The target was an acyl-CoA thioesterase from Bacteroidota, possibly a single domain of it.

Target sequence: MVQLSDKIKIRVRFSEVDSLTIVWHGHYLKYFEDAREALLSKYGLAYLEMYDQGYVAPIISAHCEYKLPLTYGDTAVIEAIFLNTEAAKIIIDYTITHGTSGKVVATGRTVQVFLDRVNRQLQLANPDFYTDWKGKWGLDV

Starting nanobody, numbered sequentially along the chain: EVQLVESGGGLVQTGDSLRLSCAASGSLANADMVAWFRQAPGKQRELVARVMRSGSTYYADFAKVRFTISRDTAKQTVYLQMSSLRPEDTAVYYCAVFINKNLYWGQGTQVTVSS

Predicted structure:
Amino acid sequence: MVQLSDKIKIRVRFSEVDSLTIVWHGHYLKYFEDAREALLSKYGLAYLEMYDQGYVAPIISAHCEYKLPLTYGDTAVIEAIFLNTEAAKIIIDYTITHGTSGKVVATGRTVQVFLDRVNRQLQLANPDFYTDWKGKWGLDV
Amino acid sequence: EVQLVESGGGLVQTGDSLRLSCAASGSLANADMVAWFRQAPGKQRELVARVMRSGSTYYADFAKVRFTISRDTAKQTVYLQMSSLRPEDTAVYYCAVFINKNLYWGQGTQVTVSS
Repeated sequence: MVQLSDKIKIRVRFSEVDSLTIVWHGHYLKYFEDAREALLSKYGLAYLEMYDQGYVAPIISAHCEYKLPLTYGDTAVIEAIFLNTEAAKIIIDYTITHGTSGKVVATGRTVQVFLDRVNRQLQLANPDFYTDWKGKWGLDV
Repeated sequence: EVQLVESGGGLVQTGDSLRLSCAASGSLANADMVAWFRQAPGKQRELVARVMRSGSTYYADFAKVRFTISRDTAKQTVYLQMSSLRPEDTAVYYCAVFINKNLYWGQGTQVTVSS
């Protein structure tokens, strides 16, 4: 059984820190987005691929737990892990670890749903392309 | 039903090259995905490389420079060309194909890279 995950590495930029010299909390969601895009692209579920299938997948919730600060010049690893579910949702867990110390800096989760591209109608059942995509990677129904 | 048989593994030294082959019992022309995975002892099976029907490719970070996935549609065969092999590449390598809404796996071929 394959775990669907990916990791990216970042280096904190000066423009990302606030007046307390630590990364402003909102940027952590951007770090999650980068890791999510890497994960979905790796397994062939990028936004353009879903769009071509007639769907968009907006975020309906995003959570971040801030454990340790990041400062200018720090490096960090963001891991995104896909959580399989029977619901018509894309659920991804994130862990951010400090690049030098290896300590957990933050954790999080995002949840996306599927909307029809044209009329933006919520899909209560898995779109066929998502069921097929799960099949490509050996995920159960 | 498609059967997949991997071959070309073996014991090699650090820096060597190997070409893995995956022969399919049927046509791969309509495969939505062809891929190579590997599984080292005590680890989860991980994606090495894949090609989608569109021609889009992906390589894991450890493979990007050193490995090339390809296929020969006339021979119904998928290849993984591996170069500059390292001991951490030691694993069982599996071919996978998704075709007609079904995922098929080969039995695997062992690659062992000694120092």

All structures and binding outcomes described here were computed, not measured.

## Candidate 1

The starting nanobody, the first reference, received three changes: Tyr58 to Lys in CDR2, and Phe98 to Tyr and Leu103 to Val in CDR3. Tyr58 had rested against target Lys42, Phe98 against Gly135 and Lys136, and Leu103 against Lys136. The combination was predicted to be severely damaging. No reliable pose emerged, and the loss could not be assigned to any one change.

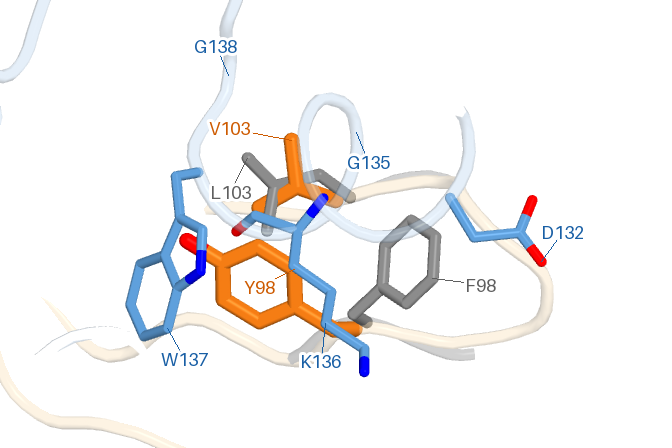
Phe98 to Tyr and Leu103 to Val, overlaid on the reference pose near target Asp132 and Lys136, with old side chains gray, new ones orange and target residues blue. In every panel, a dashed line is a polar contact in that particular model; only those that persist from model to model count as bonds in the text.

## Candidate 2

Binder Leu103, which lay against target Lys136, was changed to Phe. This alone was predicted to be highly damaging, leaving the binding geometry uncertain. Both residues are hydrophobic, so the rigid, larger ring may have fitted poorly where leucine met the lysine's aliphatic stem.

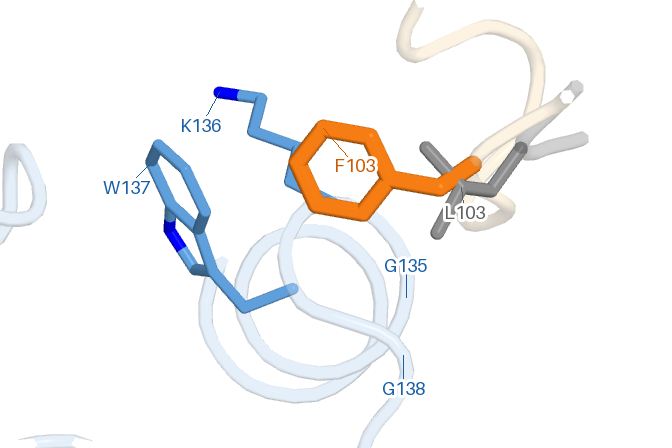
Leu103 to Phe, overlaid on the reference pose near target Gly135, Lys136 and Trp137.

## Candidate 3

Changing Lys101 to Asn in CDR3 replaced the salt-bridge partner of target Asp132. The effect was predicted to be strongly damaging, and the nanobody could not be placed with confidence. Asparagine is shorter and neutral, so the missing charge pair was a likely cause.

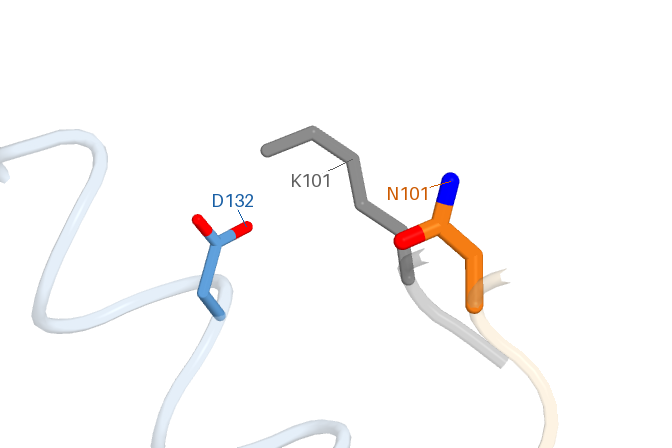
Lys101 to Asn, shown with target Asp132.

## Candidate 4

Tyr58 to Leu, Lys101 to Tyr and Leu103 to Val altered the binder residues that touched target Lys42, Asp132 and Lys136, respectively. Together they were predicted to be very damaging. The model gave no dependable complex. Losing the charge at position 101 again may have sufficed, although the other changes could have contributed.

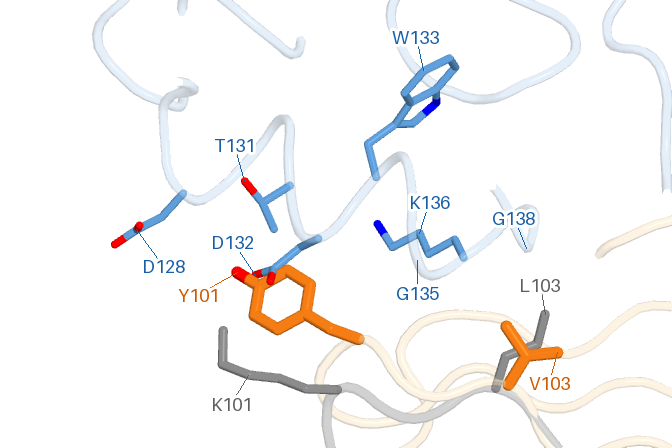
Lys101 to Tyr and Leu103 to Val, overlaid on the reference pose near target Asp132, Trp133 and Lys136.

## Candidate 5

This candidate combined Arg50 to Tyr, Tyr58 to Phe and Lys101 to Ser. Arg50, in CDR2, had hydrogen-bonded to the backbone of target Ser41 and Lys42 and leaned on Trp137; Tyr58 had touched Lys42, and Lys101 had paired with Asp132. The set was predicted to be severely damaging, with no convincing pose. Removing two polar anchors at once offered a plausible explanation.

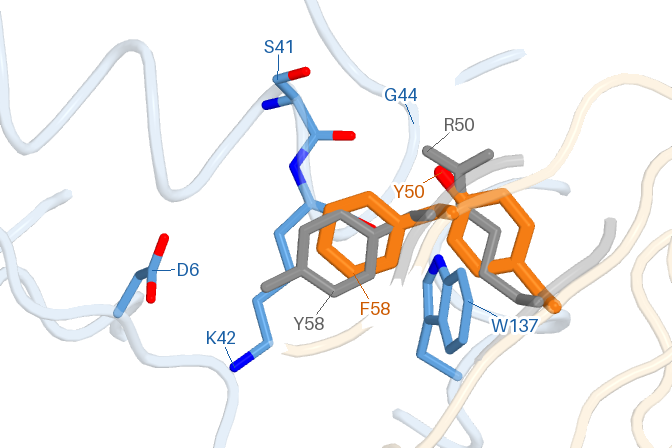
Arg50 to Tyr and Tyr58 to Phe, overlaid on the reference pose near target Ser41, Lys42 and Trp137.

## Candidate 6

The changes were Ser54 to Asp in CDR2, with Phe98 to Tyr and Ile99 to Leu in CDR3. Only Phe98 had touched the target consistently, at Gly135 and Lys136. The candidate was predicted to be advantageous and became the reference, carrying all three forward.

Tyr98 kept the ring's contacts, also lay against target Asp132, and hydrogen-bonded to both its side chain and backbone. Asp54 and Leu99 made no lasting contact, while binder Asp32 in CDR1 now sat near the like-charged Asp132. The new hydroxyl was a plausible source of the gain, but this candidate did not isolate it.

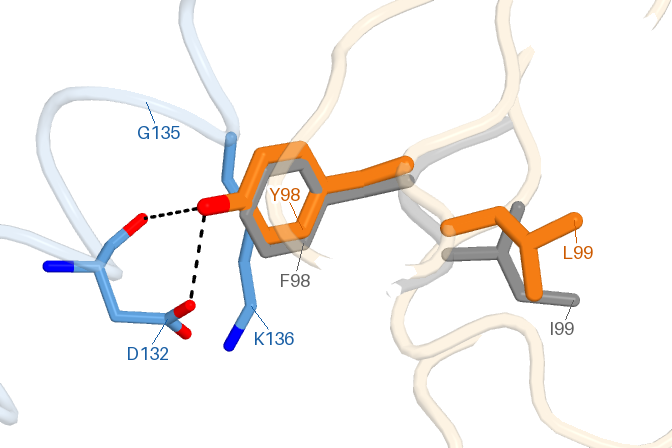
Phe98 to Tyr and Ile99 to Leu, shown with target Asp132, Gly135 and Lys136.

## Candidate 7

Tyr58 to Arg, Tyr98 to Lys and Leu103 to Gln replaced the binder's contacts with target Lys42, Asp132, Gly135 and Lys136. Compared with the new reference, the result was predicted to be highly damaging. No pose was trustworthy. Positive charges beside the two target lysines, together with lost hydrophobic packing, may have been responsible.

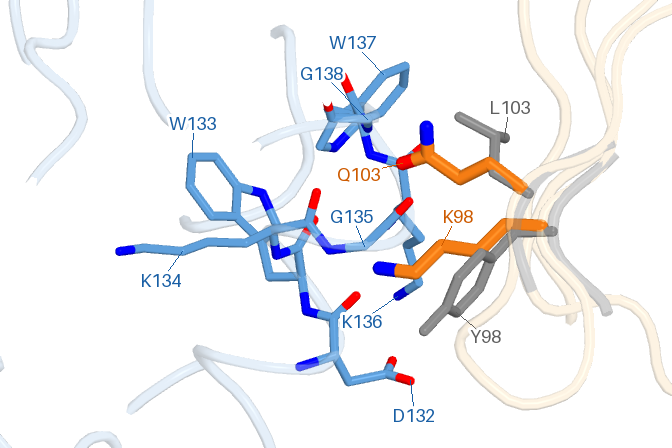
Tyr98 to Lys and Leu103 to Gln, overlaid on the reference pose near target Asp132, Gly135 and Lys136.

## Candidate 8

Asp32 to Thr was combined with Arg50 to Tyr and Leu103 to Ile. Asp32 had been close to target Asp132, Arg50 had engaged Ser41, Lys42 and Trp137, and Leu103 had touched Lys136. These changes were predicted to be strongly damaging, and the complex was left unresolved. Any relief of charge repulsion may have been outweighed by losing arginine's hydrogen bonds or by altering the branching at position 103.

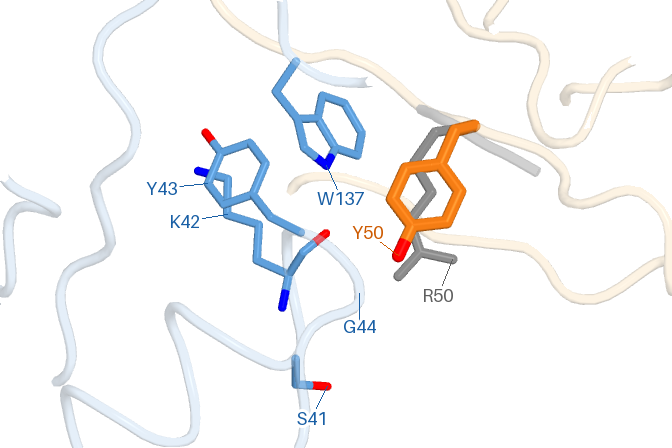
Arg50 to Tyr, overlaid on the reference pose near target Ser41, Lys42 and Trp137.

## Candidate 9

In CDR2, Met52, which rested on target Trp137, was changed to Phe. This was predicted to be highly advantageous, and the candidate became the reference. Phe52 retained the Trp137 contact and additionally reached target Tyr43 and Gly44. A broad, rigid ring probably filled this aromatic patch better than flexible methionine, bridging two stretches of the target chain.

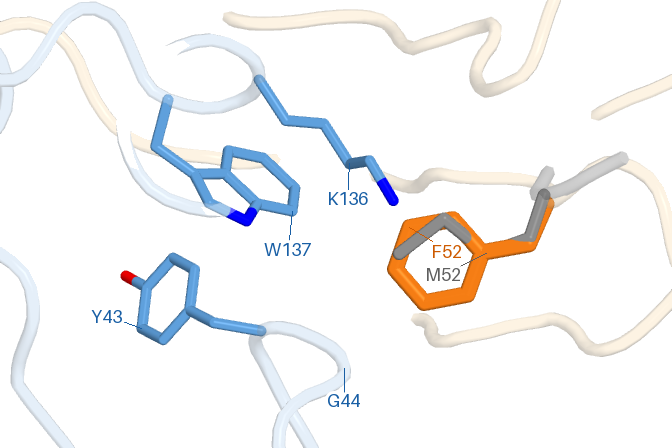
Met52 to Phe, shown with target Tyr43, Gly44 and Trp137.

## Candidate 10

Leu103 to Tyr put a polar aromatic residue at the binder's contact with target Lys136. The change was predicted to be severely damaging and yielded no credible pose. As with phenylalanine, the result suggested that this site needed leucine's size and shape.

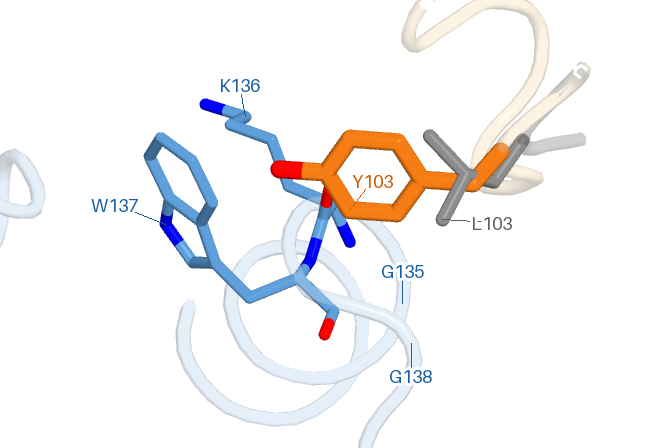
Leu103 to Tyr, overlaid on the reference pose near target Gly135, Lys136 and Trp137.

## Candidate 11

Tyr58 to Phe removed the hydroxyl from the binder ring lying against target Lys42. It was predicted to be tolerated, with essentially no difference from the reference, which kept Tyr58. Phe58 made the same contact, suggesting that the hydroxyl added little and that this change had not driven the loss in candidate 5.

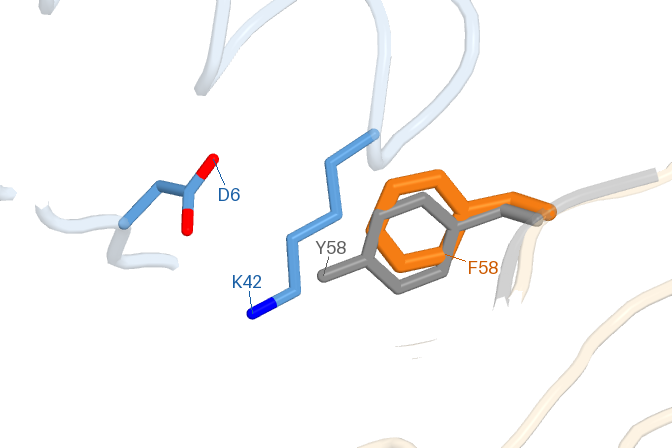
Tyr58 to Phe, shown with target Asp6 and Lys42.

## Candidate 12

Arg50 to Ile, Tyr98 to Asp and Leu103 to Phe were made together. Arg50 had contacted target Ser41, Lys42 and Trp137; Tyr98 had engaged Asp132, Gly135 and Lys136; and Leu103 had also met Lys136. The trio was predicted to be very damaging, with no well-defined binding mode. Isoleucine cannot supply arginine's hydrogen bonds, Asp98 might repel target Asp132, and Phe103 had already fared badly alone.

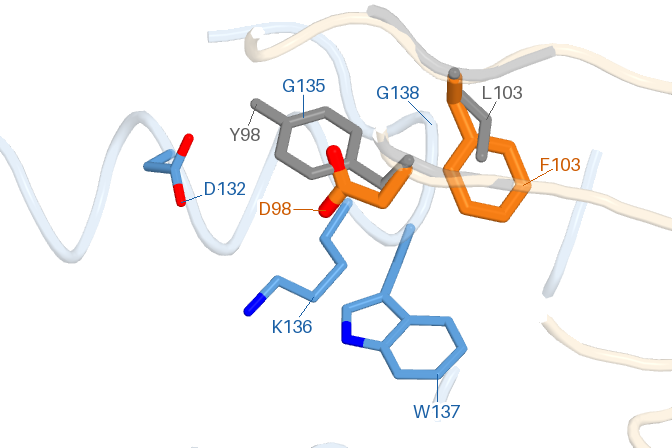
Tyr98 to Asp and Leu103 to Phe, overlaid on the reference pose near target Asp132, Gly135 and Lys136.

## Candidate 13

Tyr58 to Asp, Tyr98 to Lys and Leu103 to Ala replaced the binder ring on target Lys42, the hydrogen-bonding ring at Asp132 and the leucine on Lys136. The outcome was predicted to be strongly damaging, and the nanobody's placement was unreliable. Although Asp58 and Lys98 could in principle pair with target Lys42 and Asp132, any such attraction apparently failed to offset the lost packing.

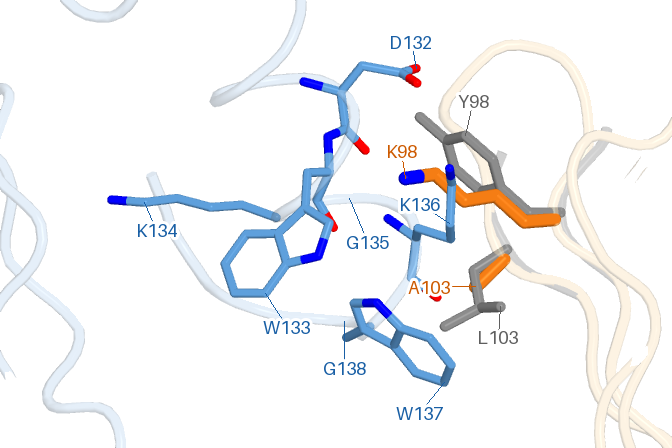
Tyr98 to Lys and Leu103 to Ala, overlaid on the reference pose near target Asp132, Gly135 and Lys136.

## Candidate 14

Tyr98, which hydrogen-bonded to target Asp132 and lay against it, Gly135 and Lys136, was returned to Phe. The reversion was predicted to be damaging, so Tyr98 stayed. Phe98 still touched Gly135 and Lys136 but lost every contact with Asp132, and binder Asp32 no longer sat near that residue. This isolated the hydroxyl, whose hydrogen bonding appeared to be worth more than any accompanying repulsion.

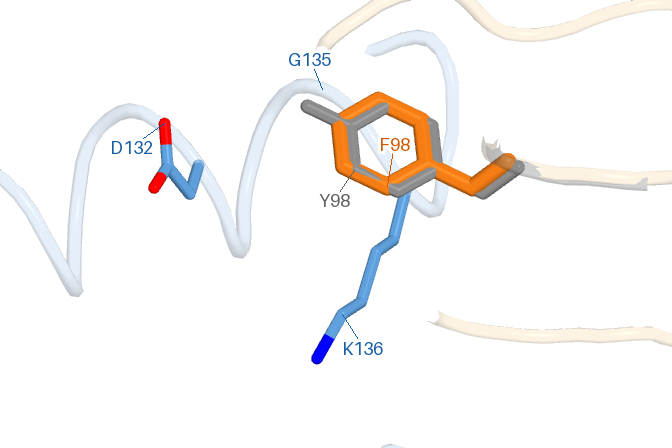
Tyr98 to Phe, shown with target Asp132, Gly135 and Lys136.

## Candidate 15

Binder Asp54, which had no persistent contact with the target, was returned to Ser. This was predicted to be advantageous, and the candidate became the reference. Ser54 made no stable contact either, so the contacts did not explain the gain. The result suggested that Asp54 had merely accompanied the improvement in candidate 6.

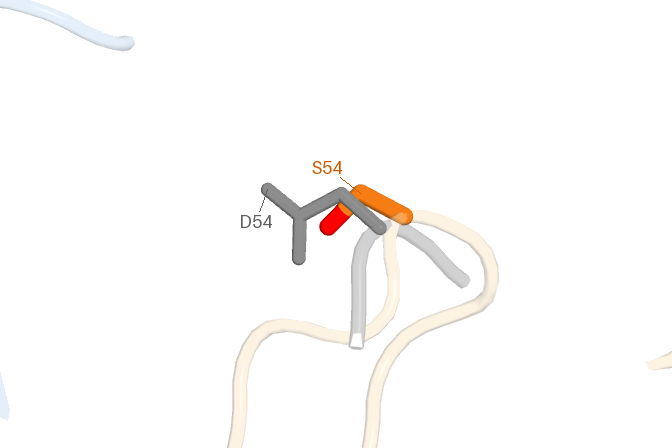
Asp54 to Ser, with no target residue close enough to be drawn.

## Final design and target preferences

Candidate 15 was the best overall, with a confidently modelled interface and a large predicted advantage over the start. It carried Met52 to Phe, Phe98 to Tyr and Ile99 to Leu, the last never tested alone.

Final sequence: EVQLVESGGGLVQTGDSLRLSCAASGSLANADMVAWFRQAPGKQRELVARVFRSGSTYYADFAKVRFTISRDTAKQTVYLQMSSLRPEDTAVYYCAVYLNKNLYWGQGTQVTVSS

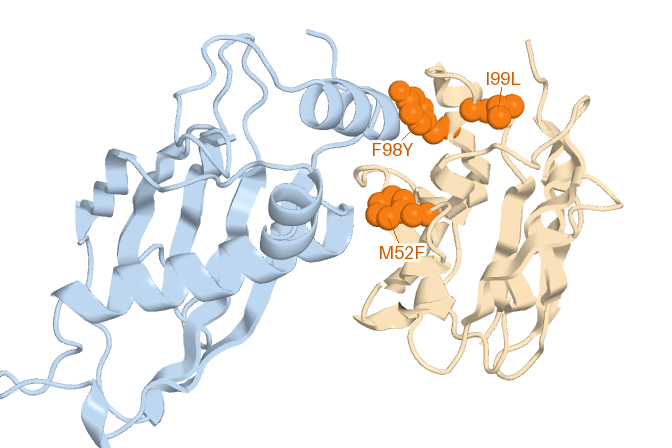
The final complex, with the target pale blue, the binder pale orange and side chains that differ from the start as orange spheres.

The predictions favored a hydrophobic cover over target Trp137 and Tyr43, with an aromatic ring at binder position 52 touching both. Met33 in CDR1 and framework Phe37 and Leu47 also met Trp137, while Phe37 and Trp105 touched target Val2; none of these was varied. Target Asp132 was best served by a positive charge from Lys101 and a hydrogen bond from Tyr98.

Against the two target lysines, the predictions favored nonpolar packing: Leu103 on Lys136, and Tyr or Phe at position 58 on Lys42. They also supported keeping Arg50 for its hydrogen bonds to the target backbone, although it was only replaced in combinations. They argued against aromatic rings at position 103, neutralizing position 101, removing the hydroxyl at position 98 and placing aspartate at position 54. Charged residues at positions 58 and 98 also looked unfavorable, but were never tested singly.